Engineer: The target is the endoribonuclease YbeY from an unclassified Parcubacteria group bacterium, possibly one domain of it.

Target sequence: MTAFRNLTKQKPPVLAWQKLKNYVLGGKYELSLVLAGDRLLKNLNKRYRKKNKSADILSFSLSKNQGEIFINLKRCRRDLAFFYIHGLLHLKGLSHGVKMKNKEEAIMKKFGIKNYGK

Starting nanobody: QVQLQESGGGLVQAGGSLRLSCAASGQTFDVYAMGWFRQAPGKEREFVALISDIADRTYYADSVQGRFTISRDNAETTVYLQMNSLKPEDTAVYYCAAKDGGGDNFSTNFKYWGQGTQVTVSS

In silico complex, binder last:
Amino acid sequence: MTAFRNLTKQKPPVLAWQKLKNYVLGGKYELSLVLAGDRLLKNLNKRYRKKNKSADILSFSLSKNQGEIFINLKRCRRDLAFFYIHGLLHLKGLSHGVKMKNKEEAIMKKFGIKNYGK
Amino acid sequence: QVQLQESGGGLVQAGGSLRLSCAASGQTFDVYAMGWFRQAPGKEREFVALISDIADRTYYADSVQGRFTISRDNAETTVYLQMNSLKPEDTAVYYCAAKDGGGDNFSTNFKYWGQGTQVTVSS
Repeated sequence: MTAFRNLTKQKPPVLAWQKLKNYVLGGKYELSLVLAGDRLLKNLNKRYRKKNKSADILSFSLSKNQGEIFINLKRCRRDLAFFYIHGLLHLKGLSHGVKMKNKEEAIMKKFGIKNYGK
Repeated sequence: QVQLQESGGGLVQAGGSLRLSCAASGQTFDVYAMGWFRQAPGKEREFVALISDIADRTYYADSVQGRFTISRDNAETTVYLQMNSLKPEDTAVYYCAAKDGGGDNFSTNFKYWGQGTQVTVSS
């Protein structure tokens, strides 16, 4: 189950949010997804990562089957699917590197996602 | 350092209700989420409920879904567990726990724990 909150004034692009979550994390995983702006992401980054700058995305693992993702919609709107998949893979336990990059590309290809501007 | 103190445990009849409280003190600014675990005699400690105020989200174990409600006070230093429709199977020591927001690894462990409060549900 995915709980979704949009704290911005922007409408998010249409995306297979639940299907992607189920593919990466499984159907029993409880995800909370929050779309927000610079203020919240900067505050979270400073408070919990000790970095005094905004972030594109932050993930917080709560348990084996529970986690939370915060995405800066203002900064990430064009590549939202990529950042969402990135966050899902972090919650699955992957770190930055070649393995994660390969999985991101494979998932995007499987779901027909392209043109994220990179 | 974060200190957690539970209160509100006791003896209650099956079908009854009880409300647990957990007060957090110390460096609570670093706390990301708070919740409740329980341990019955001879069993492993199990997850009961969790609240994350950043995402404004609550999470429950299947065994308590619809019967228990977790909440926070306005100051975000006290967490409550409202337990309704209690069953003898809910008998356990209930522990308050808190998780910091460190992002250096993928950890499911809670860092801070209270001493526990006994809940006994009689038939």

Structures and binding outcomes here are all computed from predicted interfaces; none has been measured.

With residues numbered sequentially along each chain, the first candidate makes two changes in the binder's CDR3 loop: Gly102→Leu and Thr108→Ile. In the starting nanobody, our first working design, Gly102 only grazes the target's Tyr48 and Arg49, while Thr108 sits against the target's Ser63 and Lys64. What happens?

Analyst: The calculation sees essentially no difference, so the working design stays as it is. Ile108 rests against the same two target residues, and Leu102 makes only slight contact with target Lys50. Probably the added nonpolar bulk finds no new partner worth having.

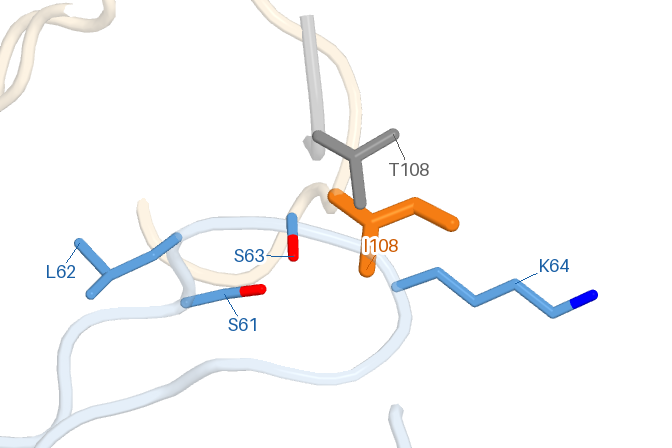
Close-up of Thr108→Ile in the binder, with the old side chain gray, the new one orange and the target's Ser61, Leu62, Ser63 and Lys64 blue. Only one of the repeated predictions is pictured each time, with dashes for its possible hydrogen bonds; a bond that most other predictions lack is treated as absent in the text.

Engineer: Next come Phe29→Ser in CDR1 and Phe106→Asp in CDR3. Phe29 lies over the target's Arg47 and also gives it a backbone hydrogen bond. Phe106 lightly touches target Ser61 and His90.

Analyst: Predicted affinity is about level, and the working design is kept. Ser29 retains only a faint contact with Arg47, and Asp106 brushes Arg49, Ser59, Ser61 and His90 of the target. Elsewhere, the binder's Arg57 loses its salt bridge with target Glu30 and its contact with Ala3. The contacts don't show what offsets these losses.

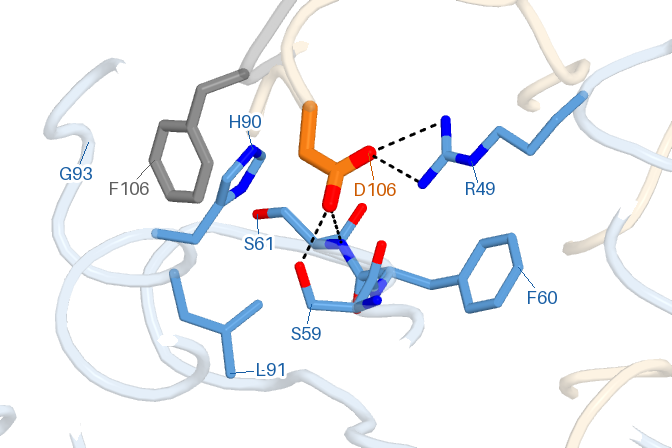
Close-up of Phe106→Asp in the binder, with target residues including Arg49, Ser61 and His90.

Engineer: Now Ala33→Phe in CDR1 with Tyr59→Ser in CDR2. Ala33 makes slight contact with target Leu62. Tyr59 does far more: it packs against the target's Glu30, Leu62 and Gln66, and hydrogen-bonds to Ser32 and Glu68.

Analyst: This candidate is much less likely to bind, by the model, so it is not carried forward. The binder can't be placed reliably on the target, which leaves no new contacts to read. Serine is too small to replace tyrosine's broad aromatic surface, a plausible reason, but the bulky Phe33 could matter equally.

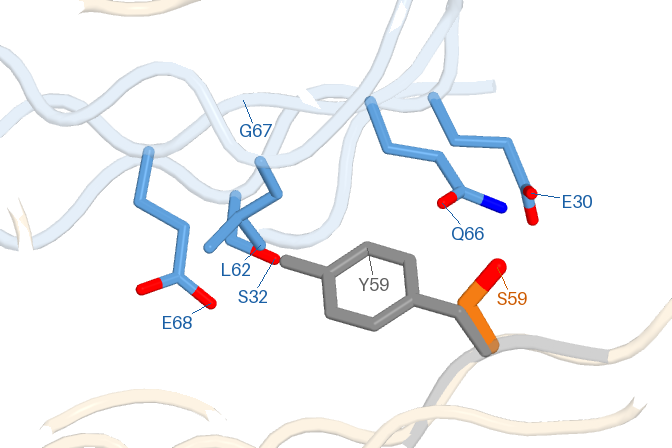
Close-up of Tyr59→Ser in the binder, the variant laid onto the earlier design's pose, with target residues including Glu30, Ser32, Leu62, Gln66 and Glu68.

Engineer: The next candidate has three changes: Ala33→Thr in CDR1, plus Lys99→Ala and Gly101→Tyr in CDR3. Ala33 again just touches target Leu62, Lys99 packs on that same leucine, and Gly101 gives a backbone hydrogen bond to target Arg49.

Analyst: The calculation strongly disfavors it, and the working design stands. No dependable binding arrangement emerges. Positions 33 and 101 both gain bulk, which may crowd the interface, but the three changes can't be separated.

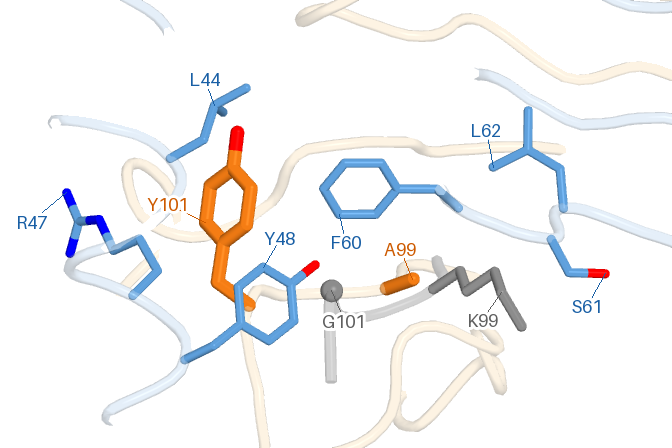
Close-up of Gly101→Tyr and Lys99→Ala in the binder, with target residues including Arg47, Tyr48, Ser61 and Leu62.

Engineer: What about Arg57→Tyr and Thr58→Pro, neighbors in CDR2? Arg57 packs on target Ala3, forms a salt bridge with Glu30 and hydrogen-bonds to Ser32. Thr58 has no lasting contact with the target.

Analyst: The pair is a better predicted binder and becomes the working design. Tyr57 keeps the contact with target Ala3 but not the salt bridge or the hydrogen bond, and Pro58 still has no lasting contact. The contacts alone don't explain the gain, and the credit can't be divided between the two.

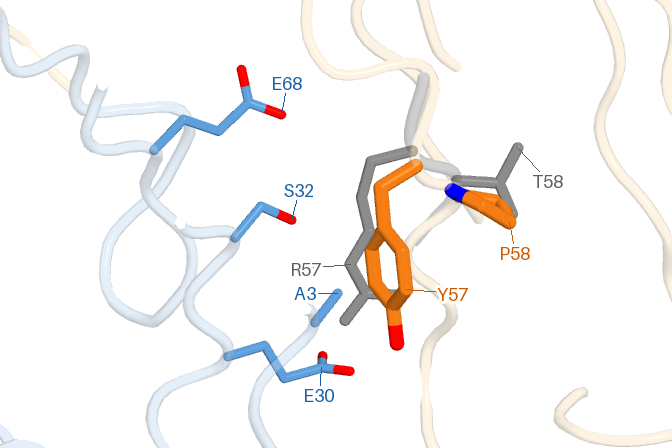
Close-up of Arg57→Tyr and Thr58→Pro in the binder, with the target's Ala3, Glu30, Ser32 and Glu68.

Engineer: From there, Leu50→Phe and Tyr57→Phe, both in CDR2. Leu50 packs against target Leu62, and Tyr57 against target Ala3.

Analyst: It is a poorer predicted binder, so the working design is unchanged. Phe57 still covers Ala3, but Phe50 only skims the target's Ser63 and Gln66. Losing the nonpolar contact between Leu50 and target Leu62 is a possible reason, though the changes were made together.

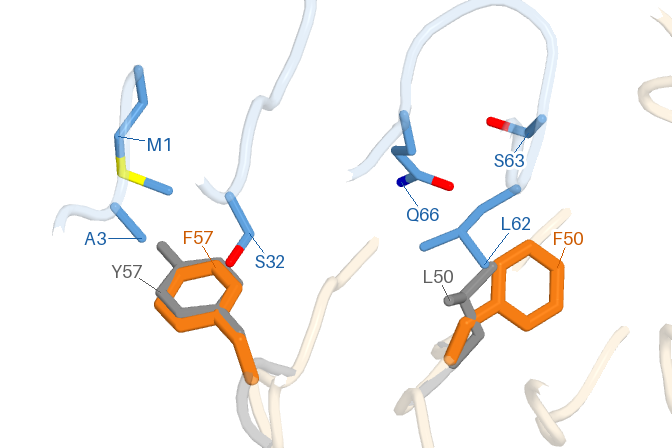
Close-up of Tyr57→Phe and Leu50→Phe in the binder, with target residues including Ala3, Leu62, Ser63 and Gln66.

Engineer: Then Ala33→Asp in CDR1 and Ser52→Gly in CDR2. Ala33 lightly meets target Leu62, while Ser52 hydrogen-bonds to target Glu68.

Analyst: Predicted affinity is far lower, and the working design holds. The model gives no trustworthy placement for this candidate. Asp33 would put a charge beside a nonpolar leucine, and Gly52 has no hydroxyl to offer Glu68; either could contribute.

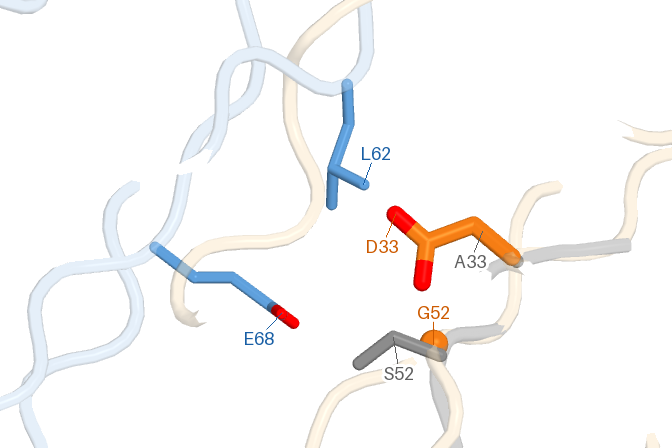
Close-up of Ala33→Asp and Ser52→Gly in the binder, the variant laid onto the earlier design's pose, with the target's Leu62 and Glu68.

Engineer: Two more in CDR2: Ile54→Met and Tyr59→His. Ile54 packs on the target's Leu44 and Phe70. Tyr59 has the same wide set of contacts as before, with Glu30, Ser32, Leu62, Gln66 and Glu68.

Analyst: This is computed to be highly unfavorable and is dropped. Again the predicted complex is too uncertain to read contacts from. Histidine is a smaller, more polar ring than tyrosine and may cover less of the nonpolar surface, but Met54 could also be involved.

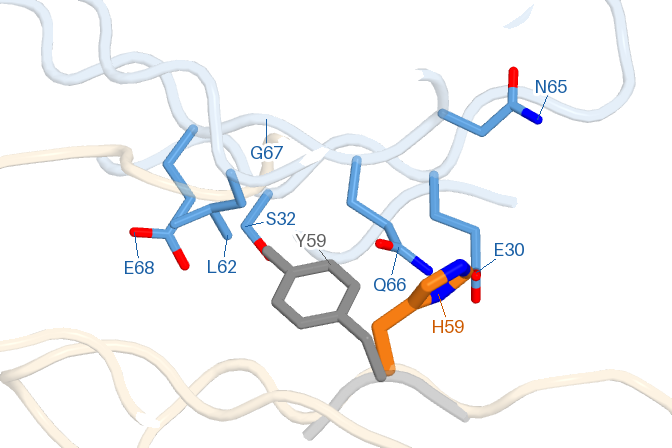
Close-up of Tyr59→His in the binder, the variant laid onto the earlier design's pose, with target residues including Glu30, Ser32, Leu62, Gln66 and Glu68.

Engineer: Tyr59 changes again, this time Tyr59→Thr, along with Phe106→Leu in CDR3. Tyr59's contacts are as just described, and Phe106 now packs on target His90.

Analyst: The model rates it much less likely to bind, so nothing is carried forward. The pose can't be trusted. Threonine keeps a hydroxyl but lacks the aromatic ring, which may be too little at position 59; Leu106 removes a ring as well, so the cause stays shared.

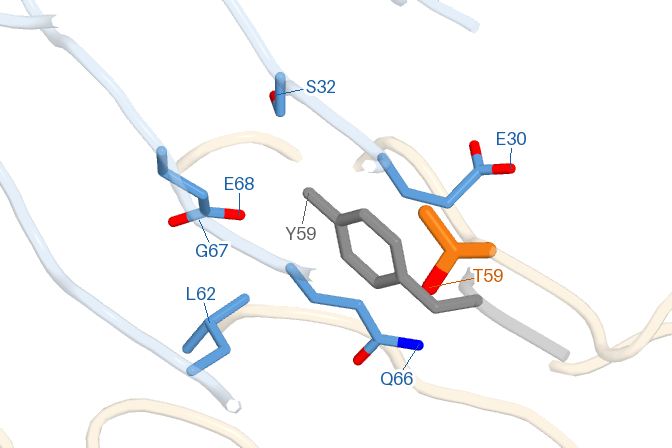
Close-up of Tyr59→Thr in the binder, with target residues including Glu30, Ser32, Leu62, Gln66 and Glu68.

Engineer: Next, a triple: Leu50→Trp in CDR2, with Gly101→Val and Phe106→Gln in CDR3. Leu50 packs on target Leu62, Gly101 gives its backbone hydrogen bond to target Arg49, and Phe106 packs on target His90.

Analyst: It is a far poorer predicted binder, and the working design remains. No settled arrangement on the target is predicted. Trp50 and Val101 are both larger than what they replace, and crowding is one possible reason, but no single change can be blamed.

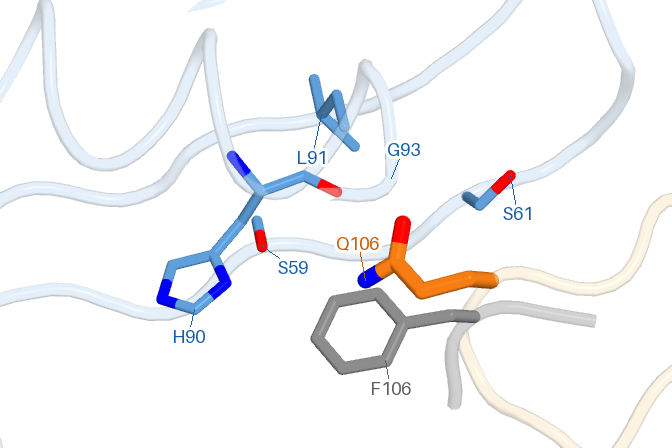
Close-up of Phe106→Gln in the binder, with target residues including Ser59, Ser61, His90 and Leu91.

Engineer: Another triple: Tyr57→Lys in CDR2, and Lys99→Ala with Thr108→Gly in CDR3. Tyr57 packs on target Ala3, Lys99 on target Leu62 and Thr108 on target Ser63.

Analyst: The calculation disfavors it, and the working design is kept. Lys57 still covers Ala3, Ala99 has no lasting contact, and Gly108 only grazes target Ser61. The binder's Ile54 gains target Tyr48, but Val31 loses a backbone hydrogen bond to Tyr48, Tyr32 its packing on Glu68, and Tyr59 its hydrogen bond to Ser32. Glycine has no side chain to replace threonine's contact, which may contribute.

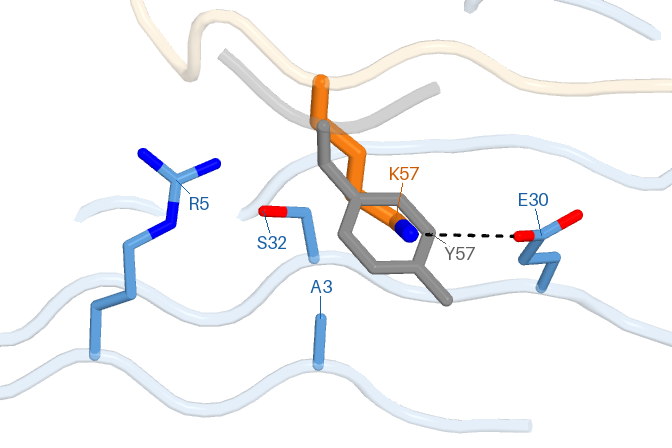
Close-up of Tyr57→Lys in the binder, with the target's Ala3, Arg5, Glu30 and Ser32.

Engineer: Phe29→Leu in CDR1 and Ser52→Thr in CDR2 come together next. Phe29 packs on target Arg47 and gives it a backbone hydrogen bond; Ser52 hydrogen-bonds to target Glu68.

Analyst: Predicted affinity is lower, so the working design doesn't move. Leu29 keeps the backbone hydrogen bond but not the packing. Thr52 keeps its bond to Glu68 and adds contact with Glu68 and Leu62, while the binder's Ala55 loses its contact with Glu68. This mix of gains and losses gives no clear reason.

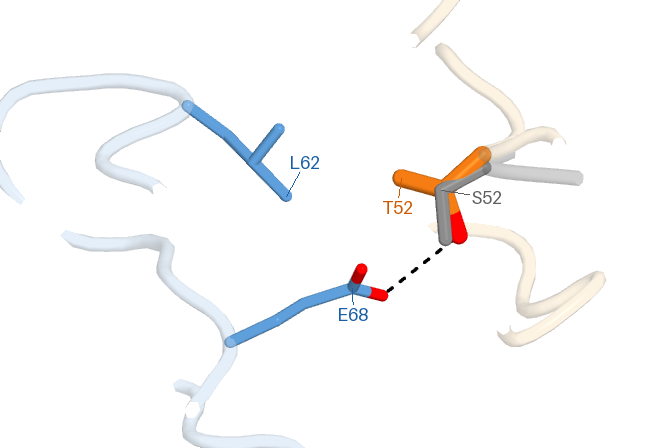
Close-up of Ser52→Thr in the binder, with the target's Leu62 and Glu68.

Engineer: Now Tyr32→Arg in CDR1 and Tyr59→Leu in CDR2. Tyr32 packs on the target's Tyr48, Phe60, Leu62 and Glu68, and hydrogen-bonds to Glu68. Tyr59 has the contacts already described.

Analyst: The model makes this candidate much less likely to bind, and it is set aside. The binder's placement becomes unreliable. Both changes remove an aromatic ring from the interface, a plausible shared reason, though their effects can't be told apart.

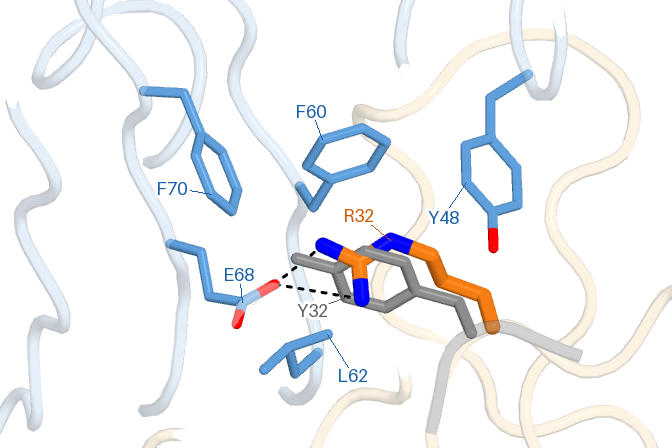
Close-up of Tyr32→Arg in the binder, with target residues including Tyr48, Phe60, Leu62 and Glu68.

Engineer: How about Ala55→Leu in CDR2 with Gly102→Phe in CDR3? Ala55 gives a backbone hydrogen bond to target Arg5 and packs on Glu68. Gly102 barely meets target Tyr48.

Analyst: The calculation favors it, and it becomes the working design. Leu55 keeps the backbone hydrogen bond and now packs on the target's Arg5, Val34, Glu68 and Phe70; Phe102 packs on Tyr48 and Lys50. The binder's Ile54 also reaches Tyr48, and its Asp104 forms a salt bridge with target Arg49. Larger nonpolar side chains meeting nonpolar and aromatic target surface is a likely reason, with the credit shared.

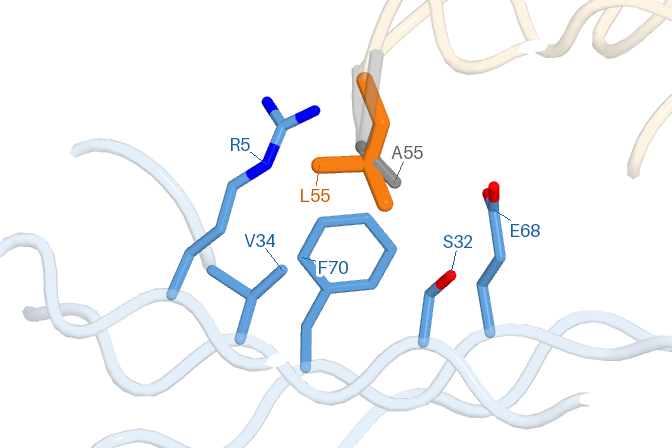
Close-up of Ala55→Leu in the binder, with target residues including Arg5, Val34, Glu68 and Phe70.

Engineer: On that design, Tyr57→Lys in CDR2 joins Lys99→Ala and Ser107→Pro in CDR3. Tyr57 packs on target Ala3, Lys99 on target Ser61 and Leu62, and Ser107 slightly touches Ser61.

Analyst: The triple is more likely to bind, by the model, and becomes the working design. Lys57 hydrogen-bonds to target Ser32, while Ala99 and Pro107 make no lasting contact. Tyr32 trades its Glu68 contacts for a hydrogen bond to the backbone of target Ser61. Phe47, in the framework, gains Ser63, and Ile54 gains Phe60, but Val31 loses its backbone hydrogen bond to Tyr48. The contacts don't settle why this works when Lys57 and Ala99 fared poorly beside Gly108 in an earlier background.

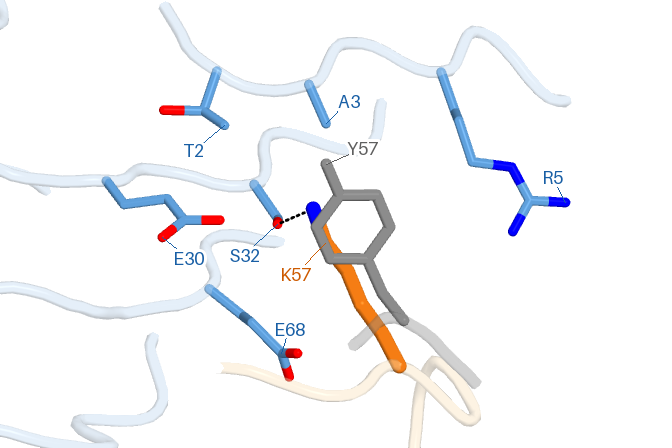
Close-up of Tyr57→Lys in the binder, with target residues including Ala3, Glu30, Ser32 and Glu68.

Engineer: Which design is best overall?

Analyst: This last one, which is predicted to bind far better than the starting nanobody. It differs by Ala55→Leu, Arg57→Lys, Thr58→Pro, Lys99→Ala, Gly102→Phe and Ser107→Pro.

Final nanobody: QVQLQESGGGLVQAGGSLRLSCAASGQTFDVYAMGWFRQAPGKEREFVALISDILDKPYYADSVQGRFTISRDNAETTVYLQMNSLKPEDTAVYYCAAADGFGDNFPTNFKYWGQGTQVTVSS

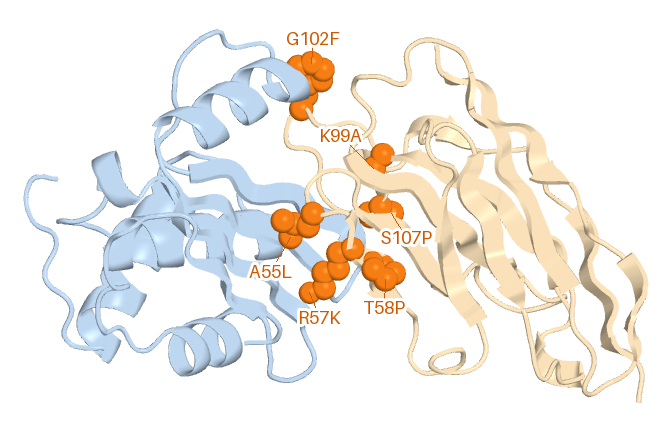
The whole final complex, target pale blue and binder pale orange, with the side chains that differ from the start as orange spheres.

Engineer: So what does this target want from a binder?

Analyst: The predictions favor a nonpolar and aromatic core with polar contacts around it. Tyr59 is the clearest position to keep: its ring packs on the target's Leu62, and it hydrogen-bonds to Ser32 and Glu68. Serine, histidine, threonine and leucine there all appear in strongly disfavored candidates, though never alone. Tyr32 also looks best left aromatic, on the evidence of one paired change.

Leu50 and Ile54 supply medium-sized nonpolar side chains. Phenylalanine or tryptophan at 50, and methionine at 54, appear only in disfavored combinations. Leucine at 55 suits the target's Val34 and Phe70, and phenylalanine at 102 suits the area around Arg49 and Lys50, though the two arrived together.

Small residues seem to belong at 33 and 101, since every larger replacement tried there came in a strongly disfavored candidate. Serine at 52 is the safer choice, for its hydrogen bond to target Glu68. Asp30 pairs with target Lys50 in a salt bridge, but was never varied.

Other positions are more forgiving or depend on context. Position 57 accepts tyrosine or lysine in improved designs, and Lys99 can be given up in the final background. At 108, isoleucine is neutral with its partner, while glycine appears only in a disfavored triple. What to avoid, then, is losing the ring at 59, adding bulk or charge at 33, and judging any change apart from its partners.